Client: The target is FeoC, a probable [Fe-S]-dependent transcriptional repressor from Gammaproteobacteria.

Target sequence: MASLIQVRDLLALRGRMEAAQISQTLNTPQPMINAMLQQLESMGKAVRIQEEPDGCLSGSCKSCPEGKACLREWWALR

Starting nanobody: QLQLVESGGGLVQPGGSLRLSCEASGSTFSIWSMAWYRQAPGKQRELVAWILSDGRTNYADSVKGRFTISRDNAKNTVYLQMNSLRPEDTAIYYCAAIYERSGTEYMHWGKGTPVTVSS

Co-folded model of the target and the binder:
Amino acid sequence: MASLIQVRDLLALRGRMEAAQISQTLNTPQPMINAMLQQLESMGKAVRIQEEPDGCLSGSCKSCPEGKACLREWWALR
Amino acid sequence: QLQLVESGGGLVQPGGSLRLSCEASGSTFSIWSMAWYRQAPGKQRELVAWILSDGRTNYADSVKGRFTISRDNAKNTVYLQMNSLRPEDTAIYYCAAIYERSGTEYMHWGKGTPVTVSS
Repeated sequence: MASLIQVRDLLALRGRMEAAQISQTLNTPQPMINAMLQQLESMGKAVRIQEEPDGCLSGSCKSCPEGKACLREWWALR
Repeated sequence: QLQLVESGGGLVQPGGSLRLSCEASGSTFSIWSMAWYRQAPGKQRELVAWILSDGRTNYADSVKGRFTISRDNAKNTVYLQMNSLRPEDTAIYYCAAIYERSGTEYMHWGKGTPVTVSS
């Protein structure tokens, strides 16, 4: 089971990661990873980064089901 | 250009020990974080242990308490001491060096060293 420290130190190793990638790497359910990331964020130690995917320059964002965003959410250390 | 060469793999009985080494050349070793990954036949490569440039260490749950990662910056070498080996530890073990700056990740891999744990 992953710890808050392991999540922090994985981000130190890899720079930035999506929550699903962290969940897979640490073999830990994504809801638990999300909770740990939110705690790191509240402590000022992690930030969420939202970016449009490559190839979302035109048209391809319209294929996103909910229409809100083709944005990907990354996590990184502050 | 950073180059990584692993050594120390081999055949060992369950319960045995091996020490893997990964020697780096071609760049300033101390700025790199180092990691050991492994890949069993038919499986995805998985992160086993990592040691940050500042010395902090971490382990996958499957190896915690049995494996120890360490580094010697004077020798440009990272080690993986593997104790209490089990058949499920059988894999090709890869050394990786990772450095992140300004949103860009630099990552180098070694060639791998095979480890077989079998009776």

Consultant: Every structure and binding effect discussed here is a computational prediction, not a measurement.

Client: The first trial changes M to I at position 107 of the binder, numbering sequentially along the chain. This CDR3 methionine rests against the target's R14. Does the binder attach better than before?

Consultant: No, it is predicted to attach far less well. No reliable bound structure emerges, so the new contacts are unknown. Perhaps flexible methionine can lie along the arginine in a way that shorter, branched isoleucine cannot. The starting design remains the parent, meaning the best design so far, on which the next substitution is made.

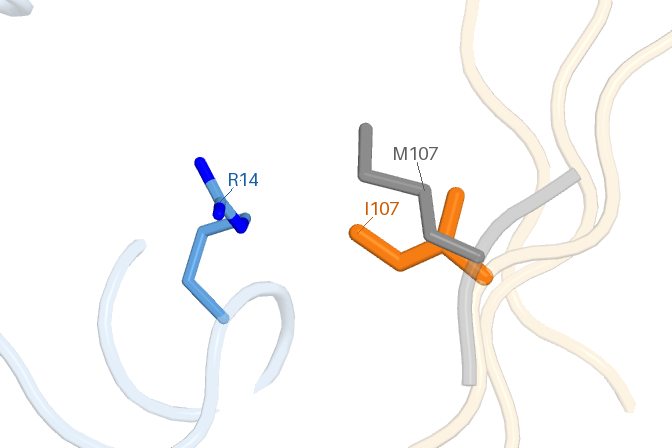
M to I at position 107 near the target's R14, with the old side chain gray, the new one orange and target residues blue. The close-ups each come from a single predicted structure, whose polar contacts are dashed; some don't hold up in repeat predictions, and the text doesn't count them.

Client: R56, in the binder's CDR2, touches the target's D9 and forms a salt bridge with it, but also lies near the target's positive R8. Does R to W at position 56 weaken or strengthen the association?

Consultant: It weakens it greatly in the prediction, leaving the binder's placement uncertain. Tryptophan removes the like charge near R8, but losing the salt bridge and adding a bulky ring probably cost much more. R56 stays.

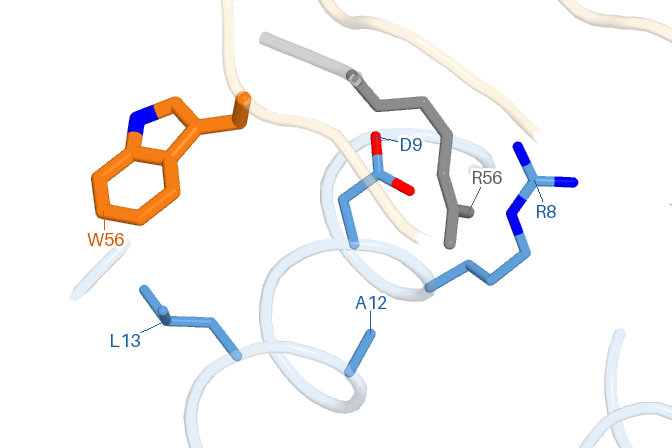
R to W at position 56, with the target's R8, D9, A12 and L13.

Client: Is R to N at position 56, replacing that same partner of the target's D9, harmful or helpful?

Consultant: Very harmful, apparently, with no dependable complex predicted. Asparagine is small and polar, so bulk alone cannot explain both results. The likelier common cause is the missing positive charge opposite D9.

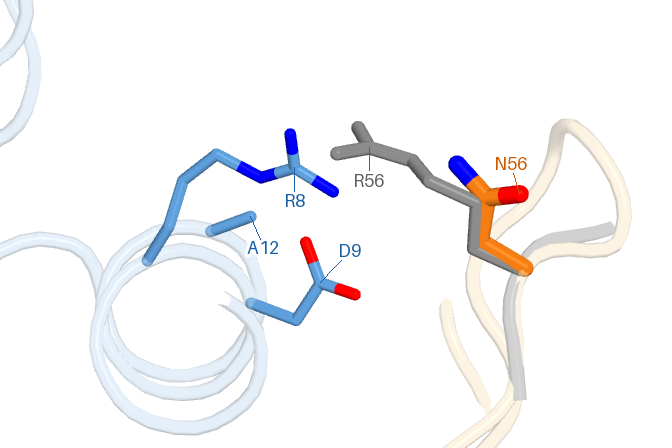
R to N at position 56, overlaid on the parent's pose beside the target's R8, D9 and A12.

Client: E105 in CDR3 forms a salt bridge with the target's R14. Suppose I claim that E to R at position 105 makes a better binder than the parent. Do you agree?

Consultant: I disagree; it is predicted to bind far worse, and it finds no convincing position on the target. Reversing the charge presumably turns attraction to R14 into repulsion. The parent keeps E105.

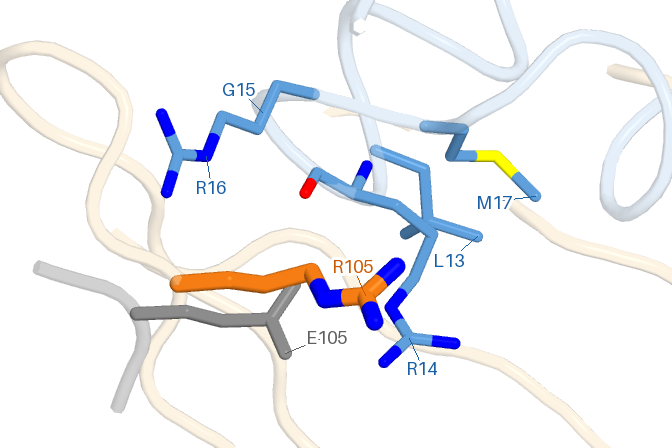
E to R at position 105, overlaid on the parent's pose with target residues L13 through M17.

Client: The binder's N58, in CDR2, lies against the target's Q6 and D9 and hydrogen-bonds to D9. After N to T at position 58, does the binder attach better?

Consultant: No, the computed attachment is much poorer, and the structure is too uncertain to read. Threonine can also donate a hydrogen bond, but its hydroxyl sits closer to the backbone and may not reach D9 as the amide does. N58 is retained.

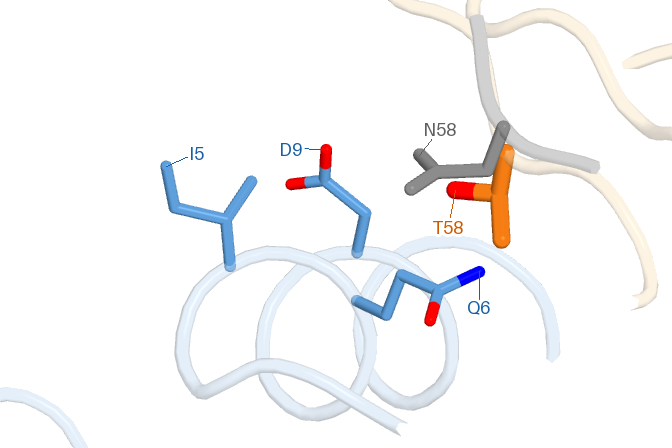
N to T at position 58, superimposed on the parent's pose near the target's I5, Q6 and D9.

Client: L52 in CDR2 nestles against the target's D9, A12 and L13. Does L to Y at position 52 weaken or strengthen the association?

Consultant: It sharply weakens the predicted association, and no trustworthy arrangement appears. The leucine sits directly against a target helix, where there may be too little room for a long, rigid ring. The parent is unchanged.

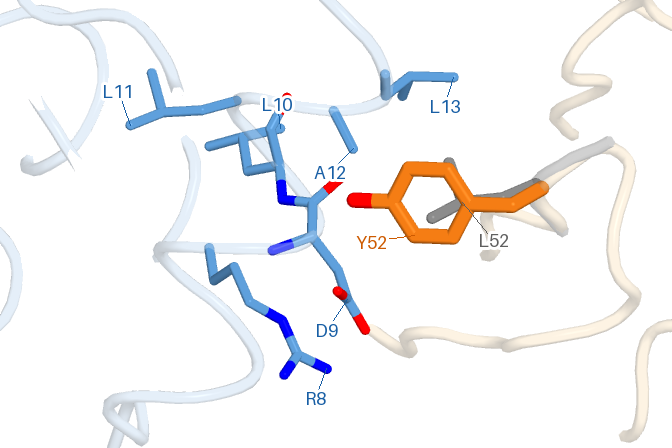
L to Y at position 52, overlaid on the parent's pose with target residues R8 through L13.

Client: Y59 in CDR2 hydrogen-bonds through its backbone to the target's Q6. Is Y to V at position 59 harmful or helpful?

Consultant: Helpful, apparently: predicted binding improves, and this variant becomes the parent. V59 keeps the backbone bond to Q6, which needs no particular side chain. Elsewhere, the binder's R56 loses its close packing against the target's D9 but keeps the salt bridge. These contacts do not explain the gain. Valine favors extended strands and might steady the local backbone, but that is conjecture.

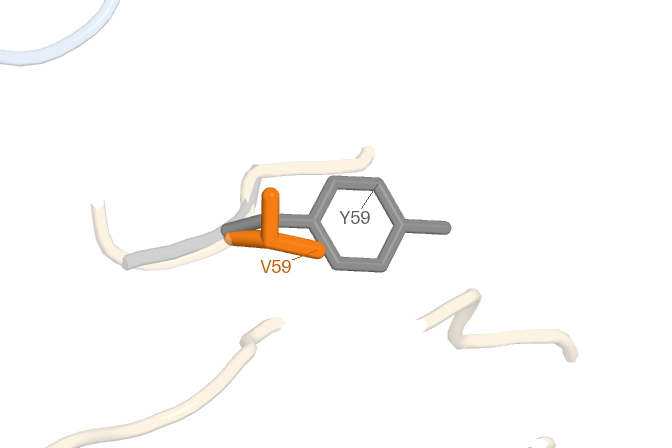
Y to V at position 59, with no target residue close enough to be drawn.

Client: The next trial puts L to W at position 52, where leucine meets the target's D9, A12 and L13. My claim is that it beats the new parent. Agree or disagree?

Consultant: Disagree; it is expected to bind far worse, with no credible docked structure. As with tyrosine, a large aromatic side chain probably crowds the helix. The parent keeps L52 alongside V59.

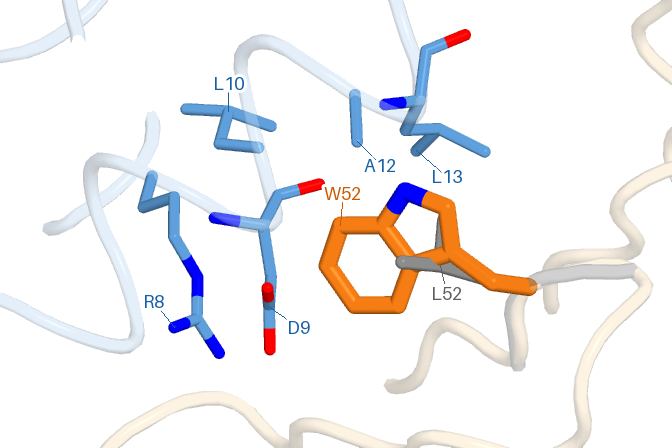
L to W at position 52, laid over the parent's pose with the target's R8, D9, L10, A12 and L13.

Client: The binder's R56 still pairs with the target's D9, close to R8. With R to A at position 56, does the binder attach better than before?

Consultant: No, it attaches far less well in the prediction, and its contacts cannot be assigned. Large, polar and small replacements now share the same result. All lack arginine's charge, suggesting that the salt bridge outweighs any repulsion from R8.

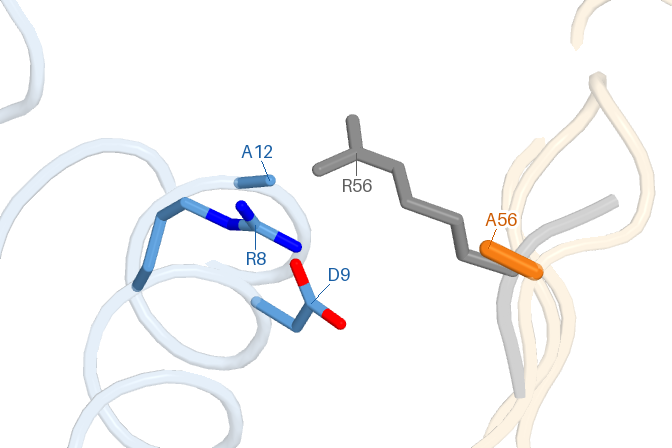
R to A at position 56, overlaid on the parent's pose beside the target's R8, D9 and A12.

Client: W50 in CDR2 covers the target's D9, L10 and L13 and hydrogen-bonds to the backbone of D9. Does W to I at position 50 weaken or strengthen the association?

Consultant: It weakens the modelled association severely, leaving no well-defined complex. Isoleucine is hydrophobic too, but it has neither the broad ring nor the NH that donates the bond. Either loss could matter, and this trial does not separate them. W50 stays.

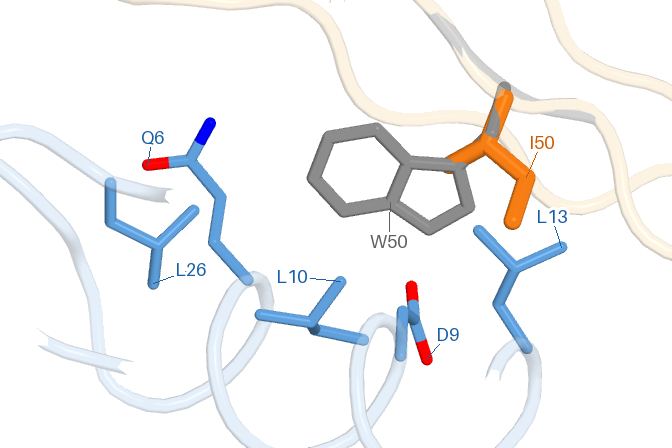
W to I at position 50, superimposed on the parent's pose with the target's Q6, D9, L10, L13 and L26.

Client: In the parent, E100 of CDR3 only grazes the target's G15. Is E to T at position 100 harmful or helpful?

Consultant: Helpful, according to the prediction, so T100 joins V59 in the parent. Threonine makes only faint contact with the target's R14 and G15, too little to explain the improvement. A shorter, uncharged side chain may simply be easier to accommodate at this edge of the interface.

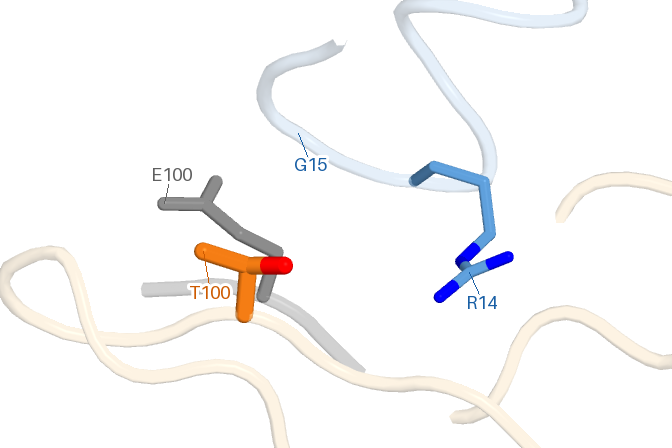
E to T at position 100, with the target's R14 and G15.

Client: Take L to N at position 52, replacing the leucine that touches the target's D9, A12 and L13. Would you agree that this binds better than the parent?

Consultant: I would disagree; computed binding is far worse, and the binder has no clear placement. Asparagine is close to leucine in size, so crowding is an unlikely cause. Its polar amide is probably a poor partner for the nonpolar A12 and L13. Leucine remains.

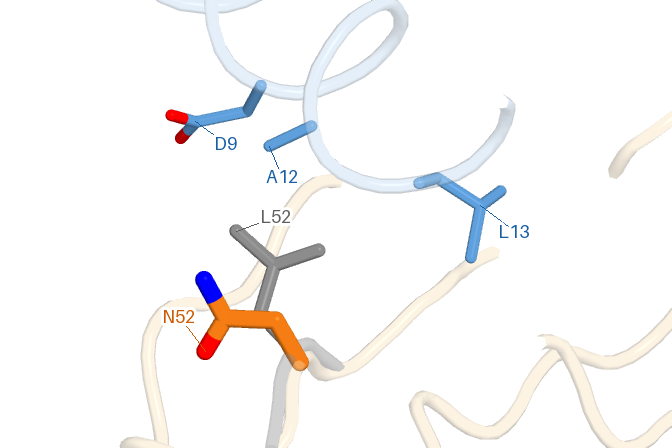
L to N at position 52, overlaid on the parent's pose near the target's D9, A12 and L13.

Client: E to Q at position 105 swaps the acid that pairs with the target's R14 for an amide. Does the binder attach better afterward?

Consultant: No, it is predicted to attach less well, though the drop is smaller than with arginine here. Q105 hydrogen-bonds to both the side chain and the backbone of R14, but the salt bridge is gone. The binder's N58 also loses its packing against the target's D9, as does the binder's M107 against R14. Neutral hydrogen bonds seem an incomplete replacement for the charge pair, and E105 stays.

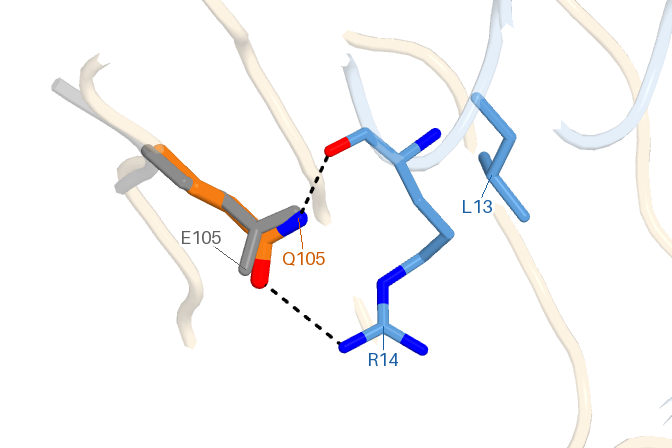
E to Q at position 105, with the target's L13 and R14.

Client: What about L to F at position 52, again where leucine faces the target's D9, A12 and L13? Does it weaken or strengthen the association?

Consultant: It greatly weakens the predicted association, with no reliable contacts to describe. Phenylalanine is thoroughly nonpolar, so hydrophobicity alone appears insufficient. Together with tyrosine and tryptophan, it points to ring size or shape as the problem.

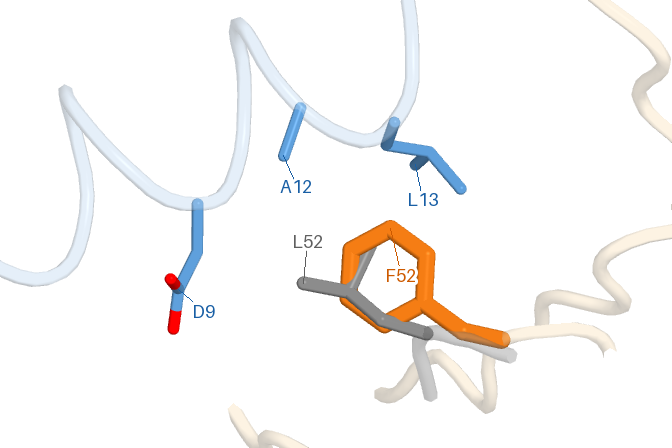
L to F at position 52, with the target's D9, A12 and L13.

Client: The parent's T100 just brushes the target's R14 and G15. Is T to S at position 100 harmful or helpful?

Consultant: Neither, apparently; predicted binding is about the same, and the parent keeps T100. Serine lightly touches the target's L13, R14 and G15. Threonine's extra methyl group seems to add little, consistent with a peripheral site that accepts either small polar residue.

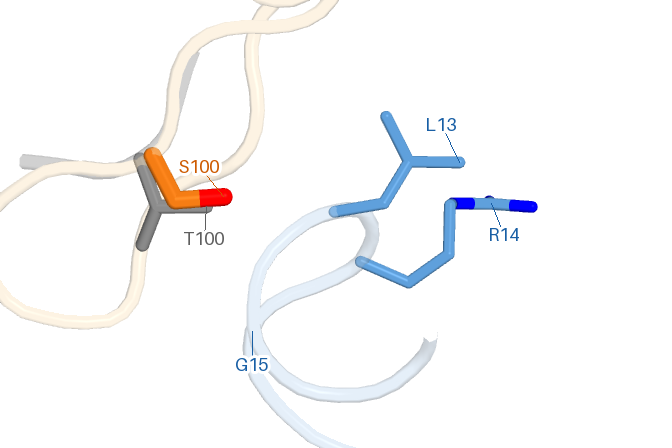
T to S at position 100, with the target's L13, R14 and G15.

Client: L to I at position 52 changes the branching of the side chain that meets the target's D9, A12 and L13. I claim it binds better than the parent. Agree or disagree?

Consultant: Disagree; it is predicted to be about equal, so L52 stays. I52 still sits against A12 and L13, though no longer against D9. That suggests the main job here is to cover those two nonpolar residues with an aliphatic side chain of about leucine's size.

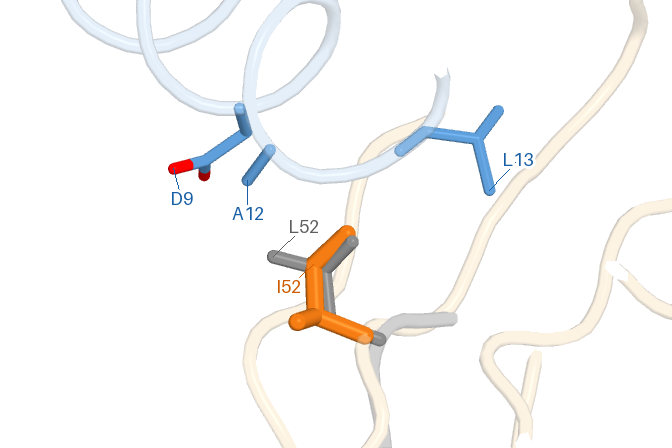
L to I at position 52, with the target's D9, A12 and L13.

Client: Which design is best overall?

Consultant: The one carrying Y to V at position 59 and E to T at position 100. It is predicted to bind far better than the starting design, and its interface is modelled with confidence.

Final sequence: QLQLVESGGGLVQPGGSLRLSCEASGSTFSIWSMAWYRQAPGKQRELVAWILSDGRTNVADSVKGRFTISRDNAKNTVYLQMNSLRPEDTAIYYCAAIYTRSGTEYMHWGKGTPVTVSS

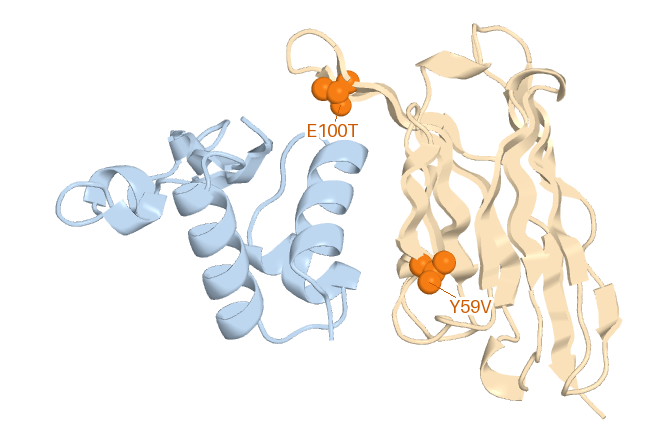
The whole final complex, with the target pale blue, the binder pale orange and the substituted side chains, V59 and T100, as orange spheres.

Client: What does this target want from a binder?

Consultant: The predictions favor a closely fitted hydrophobic patch around the target's L13, flanked by two charge pairs. In the patch, they favor tryptophan at binder position 50 and leucine or isoleucine at 52. The target's D9 is best served by the binder's positive R56 and hydrogen-bonding N58, and the target's R14 by the binder's negative E105 and flexible M107. The binder's L47 and I98 also touch L13, while its framework residues Q44 and D61 hydrogen-bond to the target's Q24 and M1 respectively, but no trial tests these four.

The predicted gains come where side chains have little contact with the target: valine at 59, and threonine at 100, where serine does about as well. The predictions argue against aromatic rings or asparagine at 52, isoleucine at 50 or 107, threonine at 58, removing the positive charge at 56, and neutralizing or, especially, reversing the negative charge at 105.